# Reading a nanobody interface on an HTH crp-type protein

The surface this nanobody covers combines helices with a long loop, offering hydrophobic side chains, acidic groups and exposed backbone. It belongs to an HTH crp-type domain-containing protein from Streptomycetaceae.

Target sequence: MMLYSSTALWSILPDLDLPPATMRVLARLQSVQQPGGLIVESQVDMAGALGLSQVTVSRSMRTLRERNLVIGPRGAKRLHPLIAGYASSEDYERAAIEAVRRDDIPDITVPLYVQPPPRVGHAPPLSAVS

Starting nanobody: QVQLQQSGGGLVQAGGSLRLSCAASGRTGSILATGWFRQAPGKEREFVGGIRRIISGTTYADSVRGRFTISRDDAKATVYLQMNSLKPEDTAVYYCATSNRARASYNPSDYDIWGQGTQVTVSS

Predicted structure:
């Protein structure tokens, strides 16, 4: 299905600082969405399609929801209107206006700084003497 | 961690023009909106105008519409406020501010990082 979308996601993607698996899940959502960003694919099927564990997909979806890139109830989840695809450019423009006007549509944000990576294999100096 | 450096400003006679600059450095990809505000002595800070990155268009307070223009140079990470047909009531300290929110608008609380301020004085 041919969908129309803005370049909004691409313009912010480098700065969203998403984990690699989360970027793969987001790309999958973009590719399988129905008009308006509606996602009907189950996490099980998504995990199979991406070669990821169900736990990894679940974590990735939680991250996307925390960033408001995926919104809506579990039974009717969708991509945020500003990054979703539509059947026409007119549908996109209408949805984008609604996303700005309505207070019940959460805002997209970009992190103000990159979170330091978790300490891996590093122990406090006293423990490191082993 | 975005830092803002303001420049421009100064004294100008009524009817004159000035251009203010707001140069961002650091993690400038996090900037989704830049707003201009001003504050005259004894008055509340007021919105002048703003420009947003993924929600297209510029917005202006009614008091400056048609006289002020906001533009953005993405390569320099700089936003400009061109002020034409200046009036004595435009006299204020002008601030630029940036937001990491796509919907940031006229509310100062939408903005996270603030410039140091630039005095604009319009004499009659």
């Amino acid at each position: 299905m041919m969908l129309y979308s803005s370049t909004a996601l691409w313009s912010i993607l480098p700065d969203l600082d998403l984990p690699p698996a989360t970027m793969r899940v987001l790309a999958r959502l973009q590719s399988v969405q129905q008009p308006g960003g509606l996602i009907v694919e189950s996490q099980v099927d998504m995990a199979g399609a991406l070669g990821l564990s169900q736990v990894t997909v679940s974590r990735s979806m939680r991250t996307l929801r925390e960033r408001n890139l995926v919104i809506g109830p579990r039974g009717a989840k969708r991509l945020h209107p500003l990054i979703a695809g539509y059947a026409s450019s007119e549908d996109y423009e209408r949805a984008a206006i609604e996303a700005v006007r309505r207070d019940d549509i959460p805002d997209i944000t970009v992190p103000l700084y990159v979170q330091p990576p978790p300490r891996v294999g590093h122990a406090p100096p006293l423990s490191a003497v082993s | 961690q975005v830092q803002l450096q303001q420049s421009g400003g100064g004294l100008v006679q009524a009817g004159g023009s000035l251009r203010l600059s707001c140069a961002a450095s650091g993690r400038t990809g996090s900037i989704l909106a830049t707003g201009w505000f001003r504050q005259a002595p004894g008055k509340e800070r007021e919105f002048v105008g703003g420009i947003r990155r993924i929600i297209s268009g510029t917005t202006y307070a009614d008091s400056v519409r048609g006289r002020f223009t906001i533009s953005r140079d993405d390569a320099k990470a700089t936003v400009y406020l061109q002020m034409n047909s200046l009036k004595p009531e435009d006299t204020a300290v002008y601030y630029c501010a940036t937001s990491n929110r796509a919907r940031a608008s006229y509310n100062p609380s939408d903005y996270d990082i603030w410039g140091q301020g630039t005095q604009v004085t319009v004499s009659s």

All structures and binding effects here are computed, not measured. Numbering runs sequentially along each chain, not by an antibody scheme. Every change is in the binder, and each mutant is built from and compared with the best design so far.

## 1. A102F/S105K/D112N

If this CDR3 mutant were made, would it be expected to lose grip on the target?

Result: No, its predicted grip tightens. Binder F102 keeps alanine's backbone hydrogen bonds to target D107 and I108 and adds a ring against the hydrophobic L82, A99 and V100. Where serine had no lasting contact, binder K105 reaches target V100 and forms a salt bridge with D103. Binder N112 rests on target L112 as aspartate did. The new contacts plausibly explain the gain, though no change is isolated. All three carry forward.

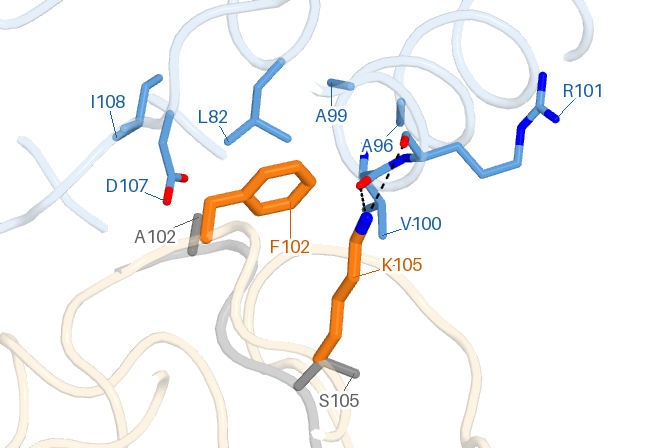
A102F and S105K, with old side chains gray and new ones orange, near target L82, A99, V100 and D107 in blue. Throughout, dashed lines are the polar contacts of just the one model drawn; the text goes by what most predictions agree on, which may be fewer bonds.

## 2. G29T/F102M

What happens to predicted binding in this mutant?

Result: It likely goes down. In CDR1, T29 forms a hydrogen bond to target D15, which glycine only grazed. Binder M102 keeps the backbone bonds and meets target L82 and I108, but gives up A99 and V100. Losing the ring's packing may outweigh the new bond.

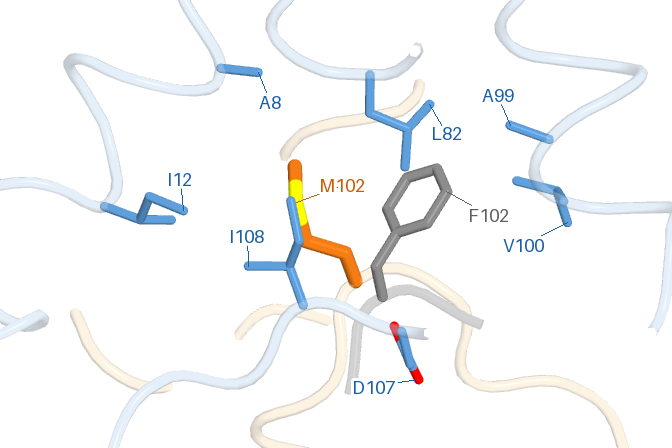
F102M near target L82, A99, V100 and I108.

## 3. S30V/R101K

In which direction, if any, does modelled binding move for this mutant?

Result: Downward: predicted binding deteriorates. In CDR1, V30 adds target D15 and L112 to serine's contact with V110. In CDR3, K101 touches target D107 but lacks arginine's salt bridge to it. Binder F102 also loses its backbone bond with target I108, and binder K105 its salt bridge. The extra packing seems not to repay these polar losses.

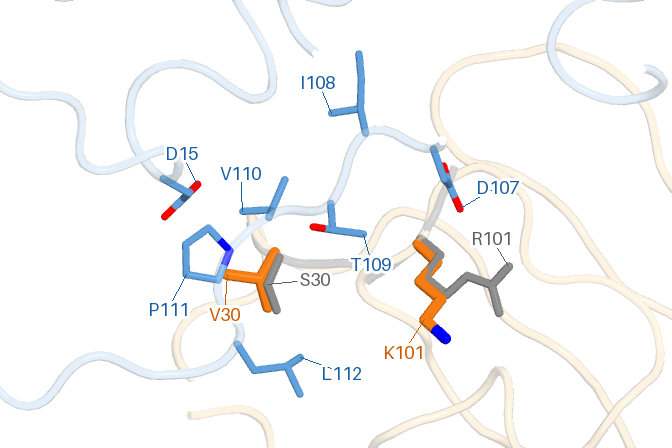
S30V and R101K near target D15, D107, T109 and V110.

## 4. F102V/R103G

Would this mutant be a stronger or a weaker candidate for binding?

Result: Weaker, the prediction suggests. Binder V102 reaches target L82 and I108 but not A99 or V100. Its neighbor G103, lacking a side chain, loses arginine's hydrogen bonds to the target backbone at A99, V100, R102 and I105. Either loss could account for the decline.

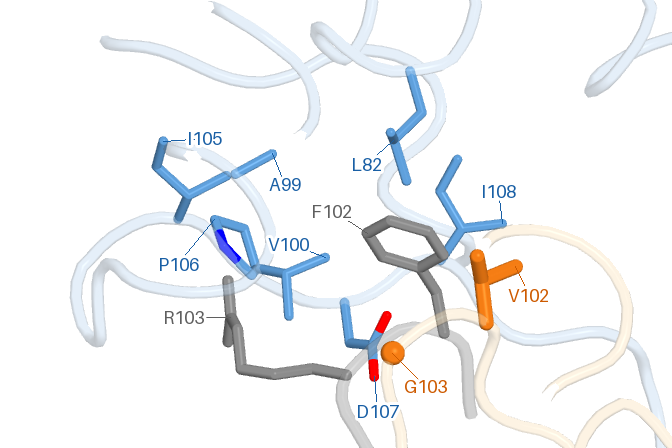
F102V and R103G near target L82, V100, I105 and D107.

## 5. G29Y/I55G/K105Y

What do these changes do to the modelled strength of the complex?

Result: They are predicted to weaken it greatly. No reliable pose emerges, so the new contacts are unknown. The changes add bulk near target D15, strip a hydrophobic side chain from CDR2 and remove the lysine that engaged target V100 and D103. Any of these might contribute.

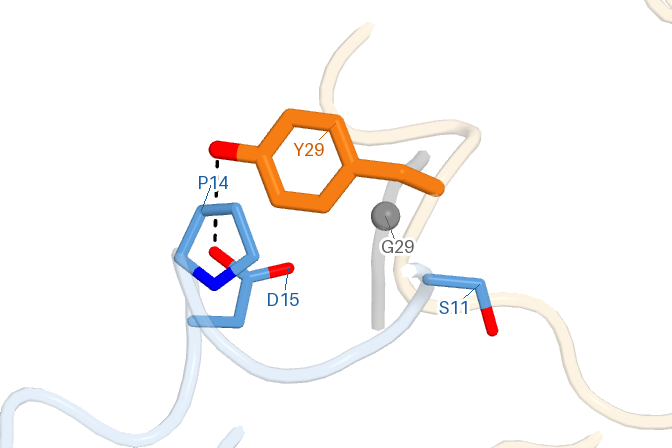
G29Y near target S11, P14 and D15.

## 6. G29R/N100I/F102Y

If this mutant were made, would it be expected to lose grip?

Result: Yes, its predicted grip loosens sharply. Beforehand, binder G29 sits close to target D15, N100 in CDR3 bonds to the backbone of target V110, and binder F102 occupies a hydrophobic patch. Tyrosine's hydroxyl may suit that patch poorly, but the mutant cannot be placed with confidence, leaving the cause open.

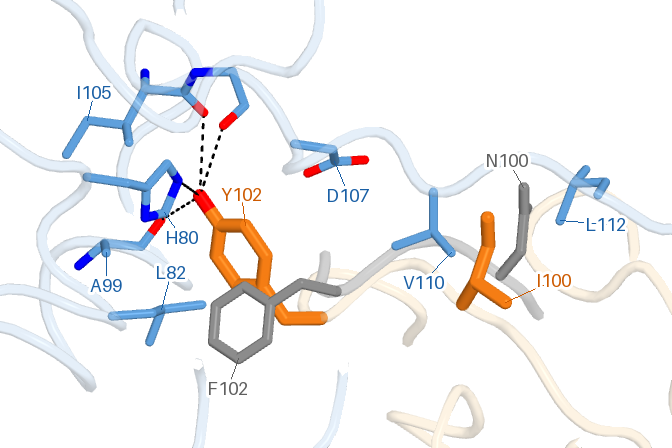
F102Y and N100I near target H80, L82, D107 and V110.

## 7. S30T/I54V

What happens to predicted binding with these changes?

Result: It likely goes up. Binder T30 keeps serine's hydroxyl, adds a methyl group and touches target D15 as well as V110. In CDR2, the shorter V54 lies against target L82, whereas isoleucine met A8. Binder F102 gains target H80 and I108, and binder I55 gains target A96. A snugger fit may explain the result, although binder R27 and R103 each lose a bond to the target backbone. Both changes carry forward.

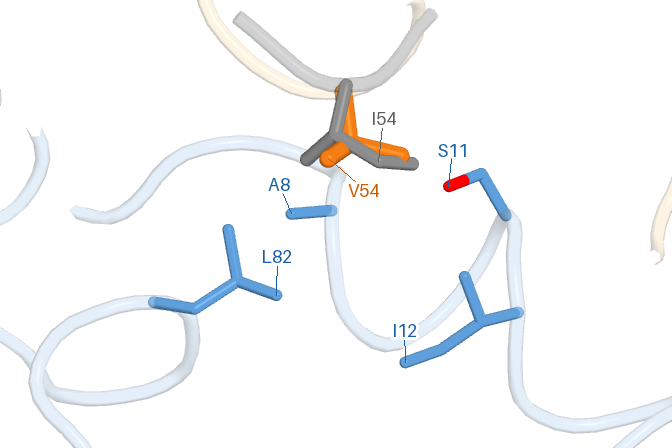
I54V near target A8, S11, I12 and L82.

## 8. F102G/N112V

Which way, if at all, does modelled binding shift for this mutant?

Result: Downward: predicted binding deteriorates severely. Glycine removes the ring that lay against target H80, L82, A99, V100 and I108, and may make CDR3 floppier. Valine replaces the asparagine touching target L112. The missing ring is a likely cause, but there is no dependable pose to support that.

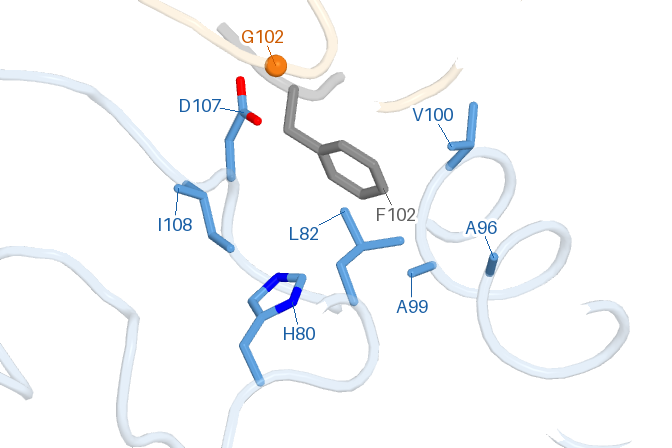
F102G near target H80, L82, A99, V100 and I108.

## 9. G29P/V54I/F102L

Would these changes make a stronger or a weaker candidate?

Result: Much weaker, by prediction. Binder L102 retains target L82 and I108 but loses the ring's other partners and the backbone bonds to D107 and I108. Binder N100 also loses its backbone pairing with target V110. Binder I54 returns to target A8, while P29 in CDR1 only brushes target D15. CDR3 appears to loosen from the target loop, though no single change can be blamed.

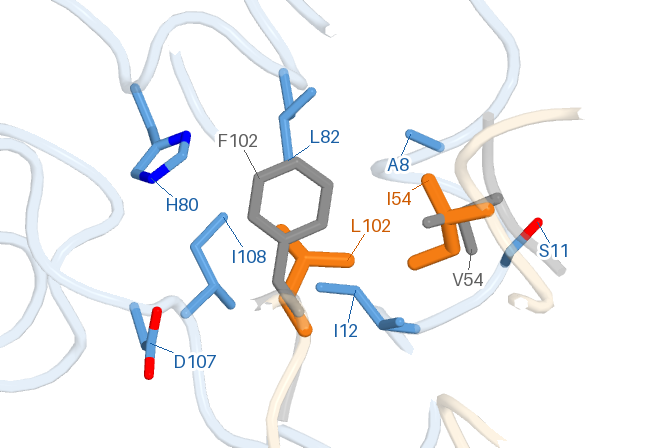
F102L and V54I near target A8, L82, D107 and I108.

## 10. R27V/R53I/V54P

What does this combination do to the computed strength of the complex?

Result: It is predicted to weaken it substantially. In CDR1, valine cannot reproduce R27's salt bridge to target D15 or its hydrogen bond to L112. In CDR2, R53 only skimmed the target and V54 met target L82; proline might distort this loop. With no trustworthy pose, these remain inferences.

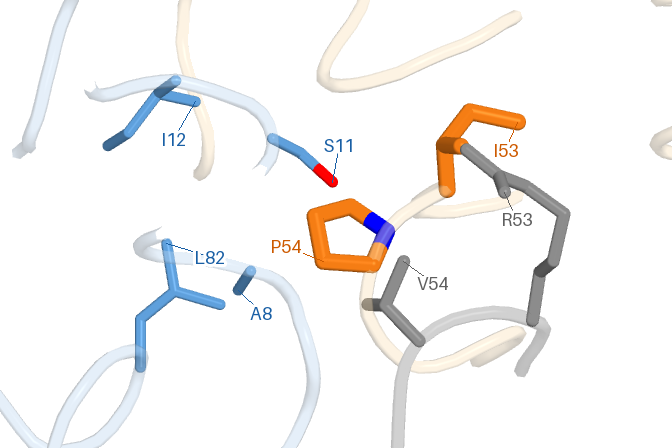
V54P and R53I near target A8, S11, I12 and L82.

## 11. S56R/R103K

If this mutant were made, would its modelled grip slacken?

Result: No, it is predicted to tighten. Binder K103 bonds to the target backbone at R102 and I105, where arginine bonded at A99, V100 and R102. Binder positions 103 and 105 both lose their salt bridges to target D103. In CDR2, R56, like serine, only grazes target E93, and now I97 too. Its charge may suit the nearby glutamate, but the contacts do not clearly explain the gain. Both changes carry forward.

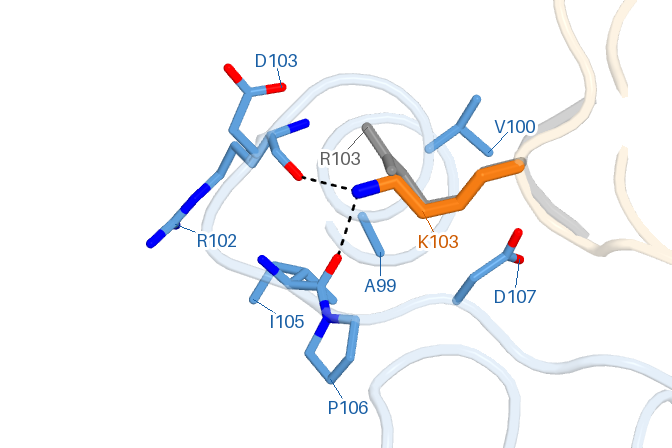
R103K near target V100, R102, D103, I105 and D107.

## 12. K103R/K105Y

What happens to predicted binding in this CDR3 mutant?

Result: It likely falls steeply. Binder R103 recovers its salt bridge with target D103, but binder Y105 finds no stable partner, losing lysine's packing and hydrogen bond with target V100. Because arginine at 103 served in earlier leading designs, suspicion falls mainly on K105Y.

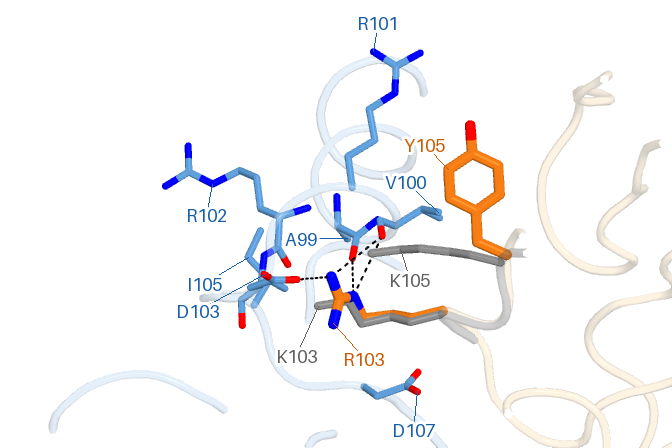
K103R and K105Y near target A99, V100, R102 and D103.

## 13. L32I/I55T/R56L

In which direction, if any, do these changes move modelled binding?

Result: Downward, by a large predicted margin. In CDR1, I32 keeps leucine's contact with target V110. The smaller, more polar binder T55 nearly loses target A96, and binder L56 offers no charge beside target E93. Binder F102 also parts from target H80, A99 and V100, suggesting that surrounding residues help seat the ring.

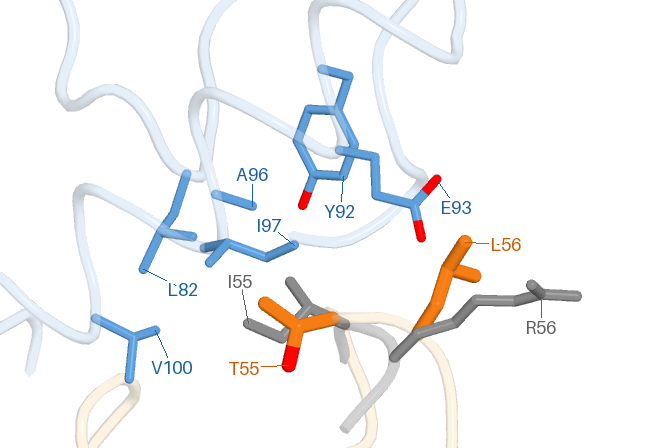
I55T and R56L near target L82, E93, A96 and I97.

## 14. R27Y/I55L

Is this mutant a stronger or a weaker candidate for binding?

Result: Far weaker, as computed. Binder Y27 hardly reaches target D15, losing arginine's salt bridge there and its bond to the L112 backbone. Binder L55 keeps target A96 and adds I97, but binder F102 trades target H80 and A99 for A8. The lost charge pair and altered ring packing may both matter.

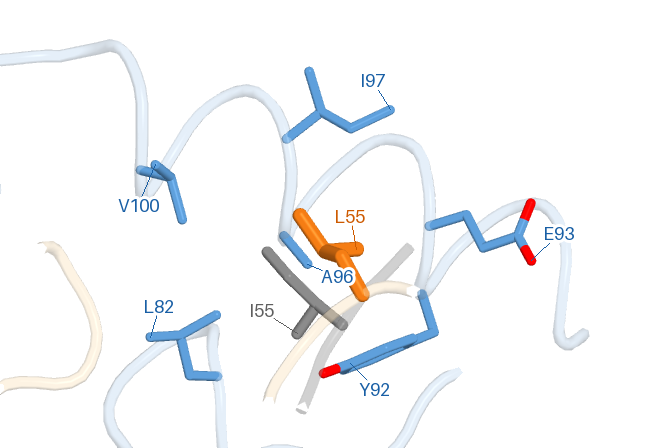
I55L near target L82, A96, I97 and V100.

## 15. N100T/F102W

What do these changes do to the modelled strength of the complex?

Result: They are predicted to weaken it greatly. Binder T100 still touches target L112 but loses asparagine's hydrogen bonds with V110. Binder W102 adds target A96 yet loses both packing and backbone pairing with I108, and binder K105 leaves target V100. The larger ring may displace CDR3, though N100T could also be responsible.

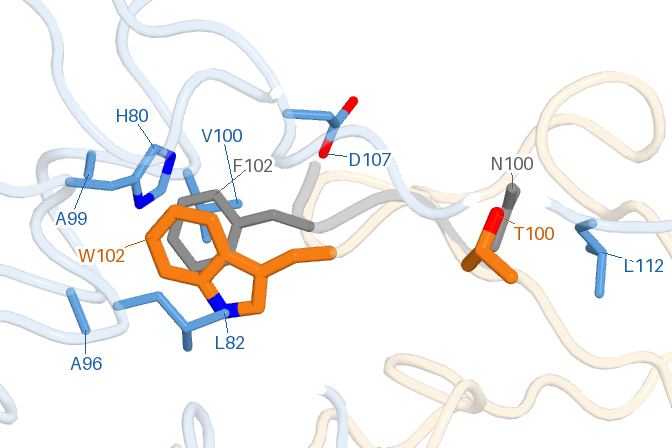
F102W and N100T, with the old binder laid onto the new pose, near target H80, L82, A96, V100 and L112.

## The best design and what the target favors

The best design overall is mutant 11, which carries S30T/I54V/S56R/A102F/R103K/S105K/D112N. It is predicted to bind far better than the starting nanobody, and its interface is modelled with confidence.

Final sequence: QVQLQQSGGGLVQAGGSLRLSCAASGRTGTILATGWFRQAPGKEREFVGGIRRVIRGTTYADSVRGRFTISRDDAKATVYLQMNSLKPEDTAVYYCATSNRFKAKYNPSDYNIWGQGTQVTVSS

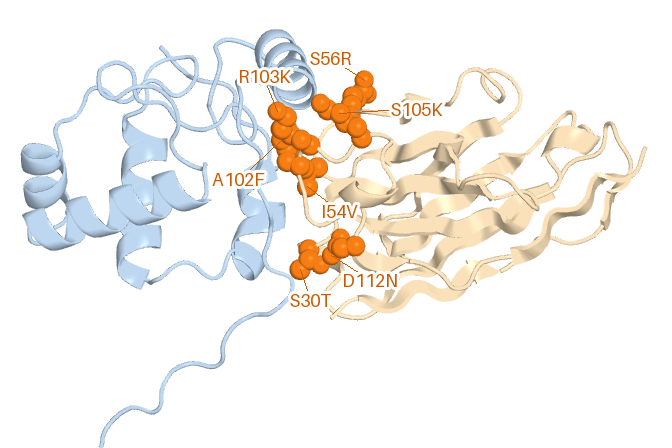
The whole final complex, with the target pale blue, the binder pale orange and side chains that differ from the start as orange spheres.

The predictions favor a CDR3 that pairs with the target loop's backbone, through binder N100 at target V110 and binder F102 at target D107 and I108. Phenylalanine also covers the patch around target L82, A99 and V100. Nearby, long positive side chains are favored: binder R101 pairs with target D107, while binder K103 and K105 donate hydrogen bonds to the target backbone.

In CDR1, the predictions favor R27 for its salt bridge to target D15, with binder T30 and L32 against target V110. In CDR2, they favor hydrophobic V54 and I55, with arginine at 56 a less certain preference.

Because changes always come in groups, each preference is an inference. Still, the predictions argue against replacing binder F102, even with another aromatic residue, against removing the charge at binder 27 or 105, and against gaining packing at the cost of CDR3's backbone pairing with the target.